A nanobody against tRNA(adenine(34)) deaminase

The starting design is a 117-residue nanobody that lies along the N-terminal helix of a tRNA(adenine(34)) deaminase from Desulfobacterales and reaches onto a neighbouring strand and helix. All structures here are computed, and every verdict on binding is a prediction from the modelled interface, not a measurement.

Target sequence: MQQHDRDEAFMGAALGQAEKALEAGEFPVGCVIAAHPEIVASGGRRASSGPAANEIDHAEITALKRLYESRYPGSRRELTMYVTMEPCLMCYGAALIAGIGRIVYAYEDVMGGGTACRLEVLAPLYKNAEIRIIPHVLREQSLALFCRFFSDPQNTYLQGTLLAEYTLCQK

Starting nanobody: QLQLVESGGGLVQAGGSLRLSCTASGSSDFMGWFRQGPGKEREFVAYILRYFGITYYADSVKGRFTISRDNAKNTLYLQMNSLKSEDTAVYYCAALGEFEYISYLVWGKGTRVTVSS

Folding the sequences together gives this model.
């Protein structure tokens, strides 16, 4: 399977996780971590709403924790993390520390995206990281889920923010 | 463990139509079709998401193929119209399975489609 077709197939799986989060009333971010042809870990955004809400339980963090719990035996540099929204700085840092070799994301996060962080000016752990970032794979499909989320007045997470305004202006 | 069974393949004349089915042993958040033509790599065809009907099609089939699913029957469909010889392939159903919070891609055995000119 060509790399392009692999990226679209695995992003489709990440979108499945995002849609599941949306159905549960959560911010629709999904993540899968793959070693072609296998998915080795996955996660969806949790705790974006309700009394136990927090800003740590991102889809990428859940997927990375599950990767460690799986005790994946191969090189983590061979892994690709597919995520339906551009990773924030926290999640980008977590992927770097985990040694993930490649990040593919669908929808840019104009408010909180972290993948433009200049690693070359950081400590050796990050400066020496060899990571590739592939933006905008299945962007329109991910955008559709965020449009659904922000268009529903019962969803309060991030309403009125730059991200919400940017997202809804594209519809 | 999630199991997938494809059906509906066969021989069809160019310009004709065929409908593939894939029955899953349980629900899945992601279901899709892939195909492998003679001497070619397996390629993506289409997928459909579980809840809101979000679909995506490879450029080579866009406008000719329609993916759909019946969640009550755990069944995925591919309606193939205006078939061309280039559509000759083994068609595989794929779905996202879960075990102990780990997701993995599950494949069917495939169903053969031959388009004669």
């Amino acid at each position: 399977m060509q790399q392009h077709d692999r990226d679209e197939a695995f992003m489709g799986a990440a979108l499945g996780q995002a849609e599941k989060a949306l159905e549960a009333g959560e911010f629709p971010v999904g993540c899968v971590i793959a070693a072609h042809p296998e998915i080795v870990a996955s996660g969806g955004r949790r705790a974006s709403s309700g009394p136990a809400a927090n800003e740590i339980d991102h889809a990428e963090i859940t997927a990375l924790k599950r990767l460690y719990e799986s005790r994946y035996p191969g090189s983590r540099r061979e892994l690709t993390m597919y995520v339906t929204m551009e990773p924030c700085l926290m999640c980008y840092g977590a992927a770097l520390i985990a040694g993930i070799g490649r990040i593919v994301y669908a929808y840019e996060d104009v408010m909180g995206g972290g993948t433009a962080c200049r690693l070359e000016v950081l400590a050796p752990l990050y400066k020496n990281a060899e990571i590739r970032i592939i933006p905008h794979v299945l962007r329109e499909q991910s955008l559709a889920l965020f449009c659904r989320f922000f268009s529903d007045p019962q969803n309060t997470y991030l309403q009125g923010t730059l991200l919400a305004e940017y997202t809804l202006c594209q519809k | 463990q999630l199991q997938l069974v494809e059906s509906g393949g066969g021989l069809v004349q160019a310009g004709g139509s065929l409908r593939l089915s894939c029955t899953a042993s349980g629900s899945s958040d992601f279901m899709g079709w892939f195909r492998q033509g003679p001497g070619k790599e397996r390629e993506f065809v289409a997928y459909i998401l579980r809840y809101f009907g979000i679909t995506y099609y490879a450029d080579s089939v866009k406008g000719r193929f329609t993916i759909s699913r019946d969640n009550a029957k755990n069944t995925l469909y591919l309606q193939m119209n205006s078939l061309k010889s280039e559509d000759t392939a083994v068609y595989y159903c794929a779905a996202l399975g879960e075990f102990e919070y780990i997701s993995y891609l599950v494949w069917g055995k495939g169903t053969r489609v031959t388009v004669s000119s």

Residues are numbered sequentially along each chain, not by an antibody scheme. The binder's framework covers the beginning of the helix, with F34 against target M1 and A9, and F44 against target D5. Further along, binder F30 and Y47 lie over target G12, while binder Y56 hydrogen-bonds to target E8. The backbone of binder R50, Y51 and F52, in CDR2, hydrogen-bonds to target E19. From CDR3, Y101 rests on target R66, and S103 and L105 meet target I39. Each mutant is made from, and compared with, the best design so far, which I call the parent.

The D29N mutant shows improved predicted binding and becomes the parent. Binder D29, in CDR1, sits against target G16 and K20 and forms a salt bridge with the lysine. Asparagine keeps both neighbours but gives up the charge pair. That salt bridge is apparently dispensable, though the contacts do not explain why losing it helps.

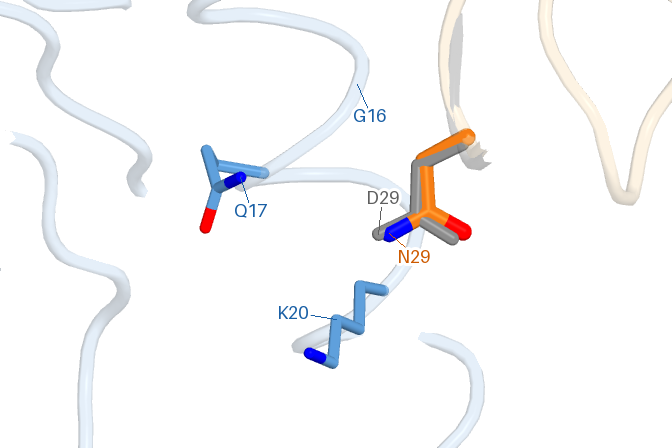
Binder D29N beside target G16, Q17 and K20, with the old side chain gray, the new one orange and the target's residues blue. Here and below, any dashes link polar atoms that lie close in one sampled model; only those that persist from model to model count as bonds in the text.

With Y47L and L105K present, the binder's hold is predicted to loosen greatly, so the parent stays. In the parent, Y47 covers target G12 and L138, and L105 lies against target F10. The mutant cannot be placed reliably on the target. A smaller side chain over the glycine and a charge beside the phenylalanine could each spoil nonpolar packing, but their effects cannot be separated.

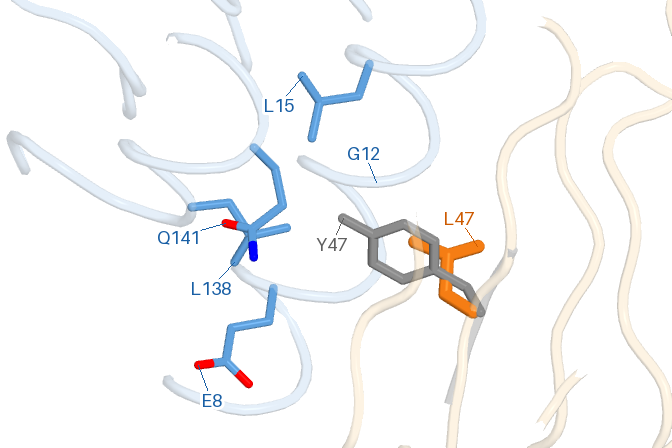
Binder Y47L, with the mutant laid onto the parent's pose, near target E8, G12, L15, L138 and Q141.

For the F52L and Y104S mutant, the computed affinity improves, and both substitutions are carried forward. Binder F52 touches target E19, L22 and R148. Leucine keeps the backbone hydrogen bond to E19 and settles against target L145 and R148. Binder position 104 only grazes target I39, whether tyrosine or serine. Elsewhere, binder N29 gains hydrogen bonds to target E19 and E23, and binder E41 pairs with target R6, while binder F34 leaves target M1. The benefit may come from this wider adjustment, and neither substitution can claim it alone.

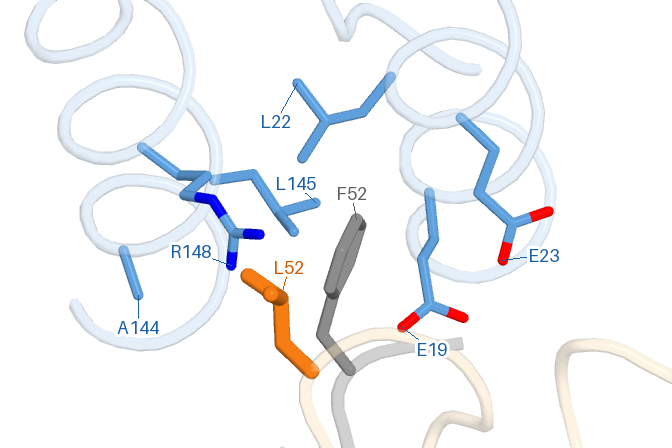
Binder F52L among target E19, L22, E23, L145 and R148.

A substitution near the base of CDR3, L96F is predicted to weaken binding sharply and is not kept. The leucine touches target Q17, whereas the phenylalanine lies against target A13 and I39. Meanwhile, binder N29 and R50 lose their polar links to target E23, and binder Y51 comes off target L22. My reading is that, in this parent, fitting the ring costs contacts at the far end of the helix.

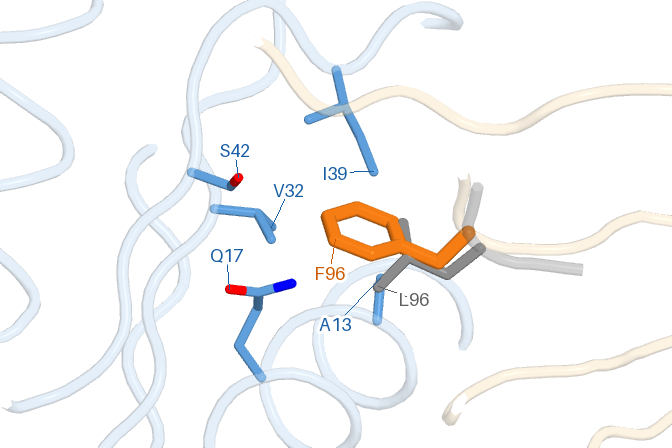
Binder L96F with target A13, Q17, V32, I39 and S42.

The mutant combining F30Y, L96F, F99Y and I102K shows stronger predicted binding and becomes the parent. Binder F99 and I102 have no steady partners, but their replacements do. Y99 hydrogen-bonds to the backbone of target A13, nestles among target A13, Q17, V32 and I39, and bonds through its own backbone to target S42. K102 forms a salt bridge with target E38 and a main-chain hydrogen bond with target V40. Binder Y30 adds target A9 to its neighbours, and binder F96 meets target F10, A13 and I39, although binder N29 loses its links to target E19, K20 and E23. Since L96F alone is harmful, something in the other substitutions compensates, plausibly by seating CDR3 along the target's strand.

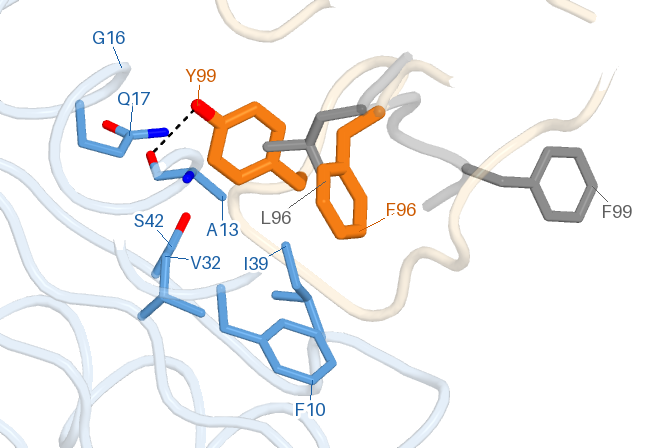
Binder F99Y and L96F, with the old binder laid onto the new pose, near target F10, A13, Q17, V32, I39 and S42.

Once E100G is present, the modelled hold loosens greatly, and the parent stands. Binder E100 makes a salt bridge with target K20, leans on target R66 and shares a main-chain hydrogen bond with target S42. Glycine retains only a glancing touch on R66, and the binder shifts. Losing the acid probably matters beside these basic residues, and a more flexible backbone may also hold the strand less well.

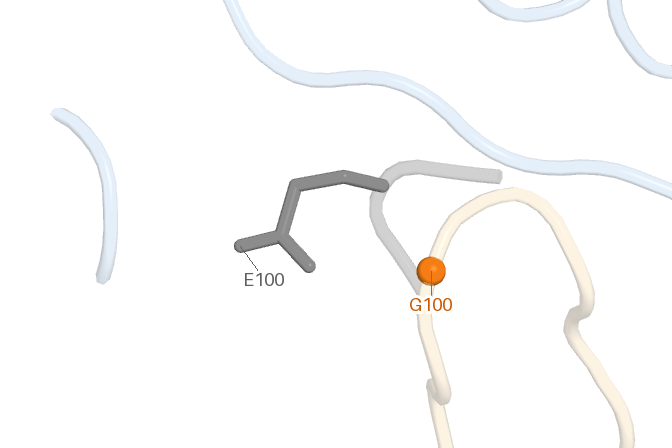
Binder E100G, with the old binder laid onto the new pose.

For the mutant carrying N29S, Y56F, Y101A and L105V, predicted affinity declines steeply, and none of them is kept. In the parent, N29 touches target G16, L105 brushes target P37, and Y56 and Y101 hydrogen-bond to target E8 and E69, respectively. No dependable pose emerges for the mutant. Both tyrosine hydroxyls are gone, as is the ring resting on target R66, which may contribute, but no single substitution can be blamed.

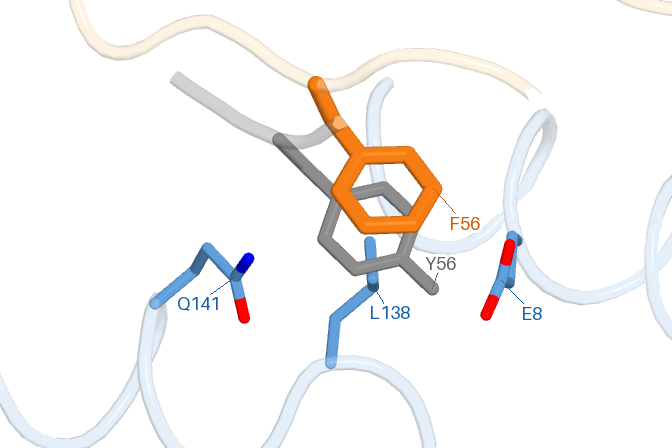
Binder Y56F beside target E8, L138 and Q141.

A small addition to CDR3, G97S weakens predicted binding severely and is set aside. Neither glycine nor serine makes steady contact with the target, yet the pose moves. Binder Y30, F34 and F44 form new interactions with target A9, while F44 loses its backbone bond to target D5 and binder Y56 leaves target Q141. The effect seems indirect, perhaps through loop shape, and the contacts do not account for its size.

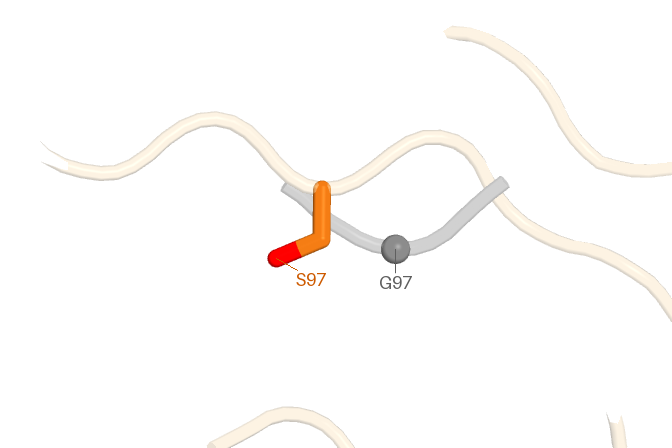
The binder's G97S substitution in close-up.

The L52F, G97A, Y99F and K102I mutant shows reduced predicted binding, leaving the parent in place. Binder F52 regains target L22, and A97, like the glycine, has no steady partner. Binder F99 and I102 lose the contacts that tyrosine and lysine make with the helix and strand. Between them, the unchanged E100 lets go of target K20, S42 and R66. This suggests that the stretch engages as a unit in this parent, though the substitution that releases it is not isolated.

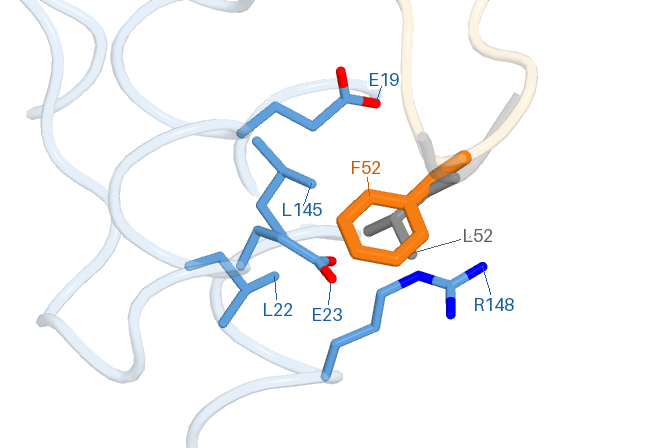
Binder L52F among target E19, L22, E23, L145 and R148.

With F96R in place, the binder's grip is expected to slacken drastically, so phenylalanine stays. The parent's ring occupies a nonpolar patch formed by target F10, A13 and I39, and the arginine mutant finds no convincing placement. The likely difficulty is burying a charged group among side chains that cannot compensate it.

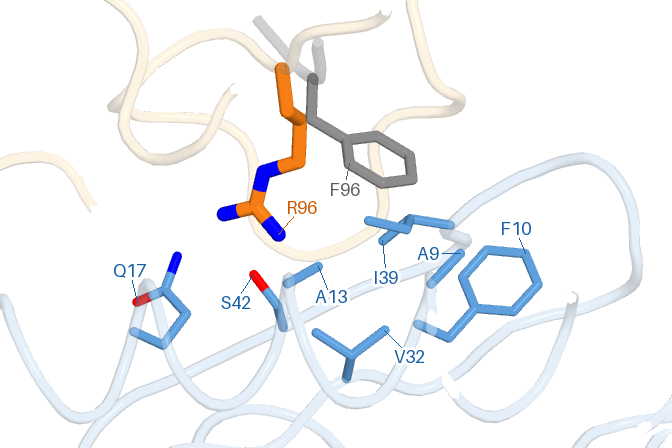
Binder F96R, with the mutant laid onto the parent's pose, near target F10, A13, Q17, V32 and I39.

For the Y101R mutant, computed affinity falls a long way, and the parent is retained. Binder Y101 lies against target R66 and hydrogen-bonds to target E69. Arginine might in principle pair with that glutamate, but the complex no longer takes a well-defined pose. Repulsion from target R66 is one possible reason.

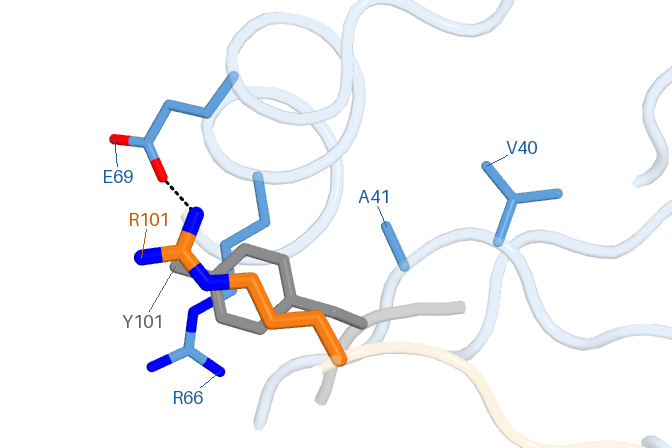
Binder Y101R with target V40, A41, R66 and E69.

A pair of CDR3 substitutions, G97S and Y101G, strengthens predicted binding and gives the next parent. Glycine gives up the tyrosine's contacts with target R66 and E69, and neither new residue touches the target steadily. The pose shifts: binder Y30 hydrogen-bonds to the backbone of target A9, and binder F34 and F44 close onto that alanine. The backbone bonds from binder F44 to target D5 and from binder R50 to target E19 are lost. G97S alone does badly in the same parent, so Y101G makes the difference when serine is present. The A9 contacts arise in both mutants and cannot explain the reversal. Perhaps glycine at 101 restores flexibility lost at 97.

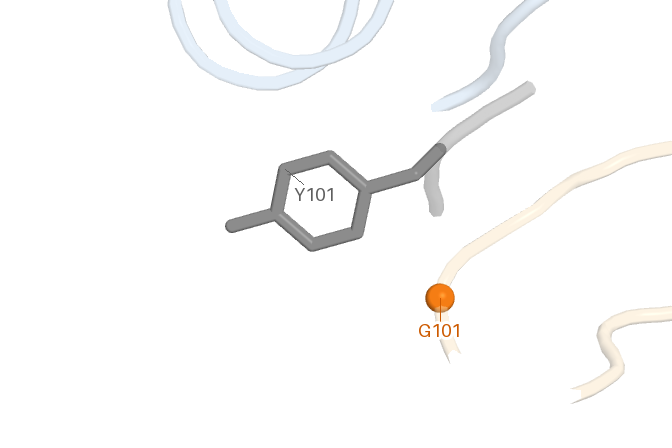
Binder Y101G, with the old binder laid onto the new pose.

The S104F and L105W mutant shows weaker modelled binding and is dropped. Binder F104 skims target I39 just as serine does, and binder W105 meets the same target residues as leucine, F10 and I39. The added bulk thus finds no new partners. Some hydrogen bonds to target E19 and E23 return, but binder L49, L52 and S103 lose packing against target G16, E19 and A41, respectively, which may reflect a poorer overall fit.

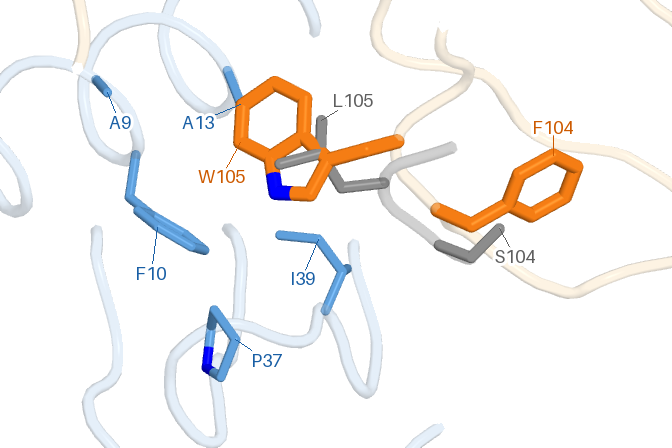
Binder L105W and S104F near target A9, F10, A13, P37 and I39.

When Y47F, Y51P, G53L and F96S are present, the predicted hold loosens greatly, and the parent is unchanged. Binder F47 still covers target G12 and L138. Binder P51, lacking an amide hydrogen, loses the backbone bond to target E19, along with the tyrosine's contact with target L22. Binder G53 only brushes E19, and leucine there finds no steady partner. Binder S96 gives up the ring's packing against target Q17, I39 and S42. The losses at 51 and 96 are the likeliest causes, though neither substitution is tested alone.

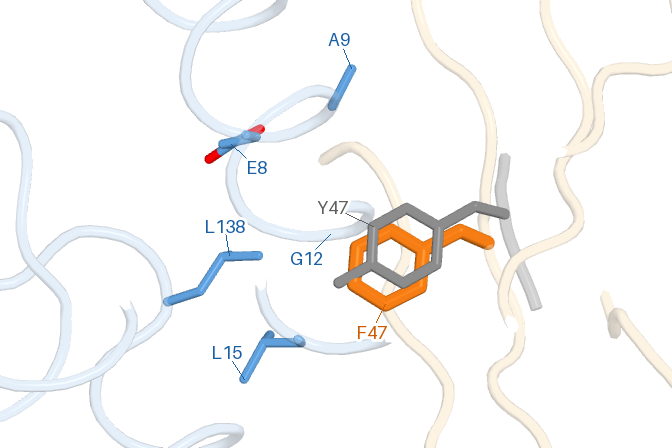
Binder Y47F with target E8, A9, G12, L15 and L138.

For the L52E and S103I mutant, predicted affinity drops sharply, and neither substitution is kept. In the parent, L52 lies against target E19 and R148, while S103 touches target A41 and hydrogen-bonds to the backbone and side chain of target S42. The mutant has no trustworthy pose. Glutamate could pair with R148 but would also sit beside the acidic E19, and isoleucine replaces a small hydroxyl-bearing side chain with nonpolar bulk. Either could be responsible.

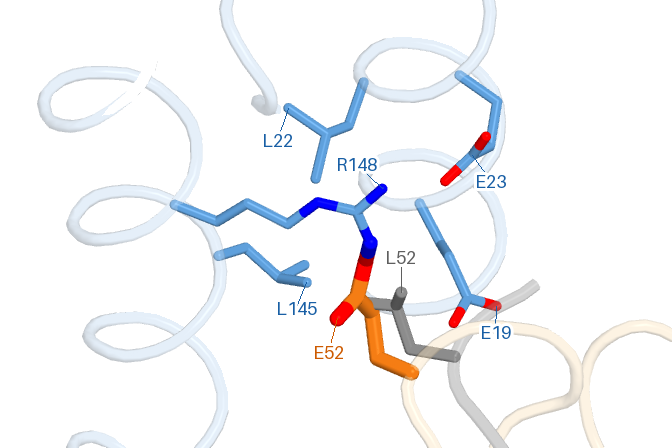
Binder L52E among target E19, L22, E23, L145 and R148.

The best design overall is therefore the parent that emerges from G97S and Y101G. It carries D29N, F30Y, F52L, L96F, G97S, F99Y, Y101G, I102K and Y104S, has a confidently modelled interface, and is predicted to bind far better than the start.

Final nanobody: QLQLVESGGGLVQAGGSLRLSCTASGSSNYMGWFRQGPGKEREFVAYILRYLGITYYADSVKGRFTISRDNAKNTLYLQMNSLKSEDTAVYYCAAFSEYEGKSSLVWGKGTRVTVSS

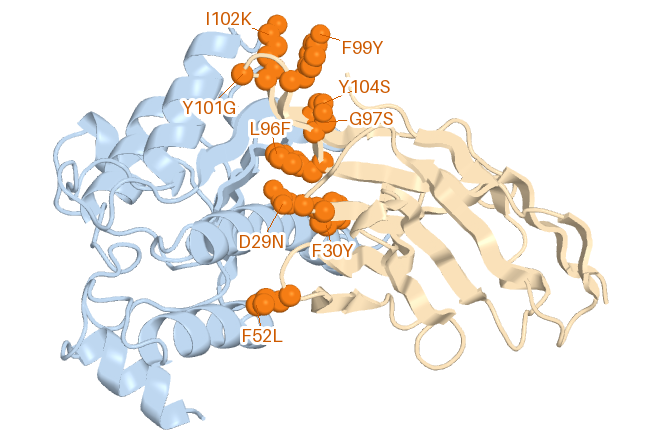
The whole final complex, with the target pale blue, the binder pale orange and the side chains that differ from the start as orange spheres.

Against this target, the predictions favor a binder that covers the N-terminal helix and holds the adjacent strand. The small target residues A9, G12 and A13 leave room for aromatic side chains at binder positions 30, 34, 44 and 47, with binder Y56 supplying a hydrogen bond to target E8. Around target E19, the favored arrangement has backbone hydrogen bonds from binder 51 and 52, leucines at 49 and 52, a neutral asparagine at 29, and R50 paired with target E23. Several of these positions are never varied alone, so their support is mainly structural.

On the strand side, the models favor hydrophobic residues at binder 96 and 105 against target I39, a serine at 103 for target S42, and a CDR3 acid facing target K20 and R66. That acid is E100 in an earlier pose and E98 in the final one, where binder Y99 and K102 are no longer among the main contacts. The predictions disfavor arginine at 96 or 101 and removal of the engaged acid. More tentatively, since they come in combinations, they also disfavor proline at 51, glutamate at 52, lysine at 105 and extra bulk at 103 to 105. CDR3 substitutions are best judged together, because L96F and G97S each weaken predicted binding alone, yet both belong to the best design.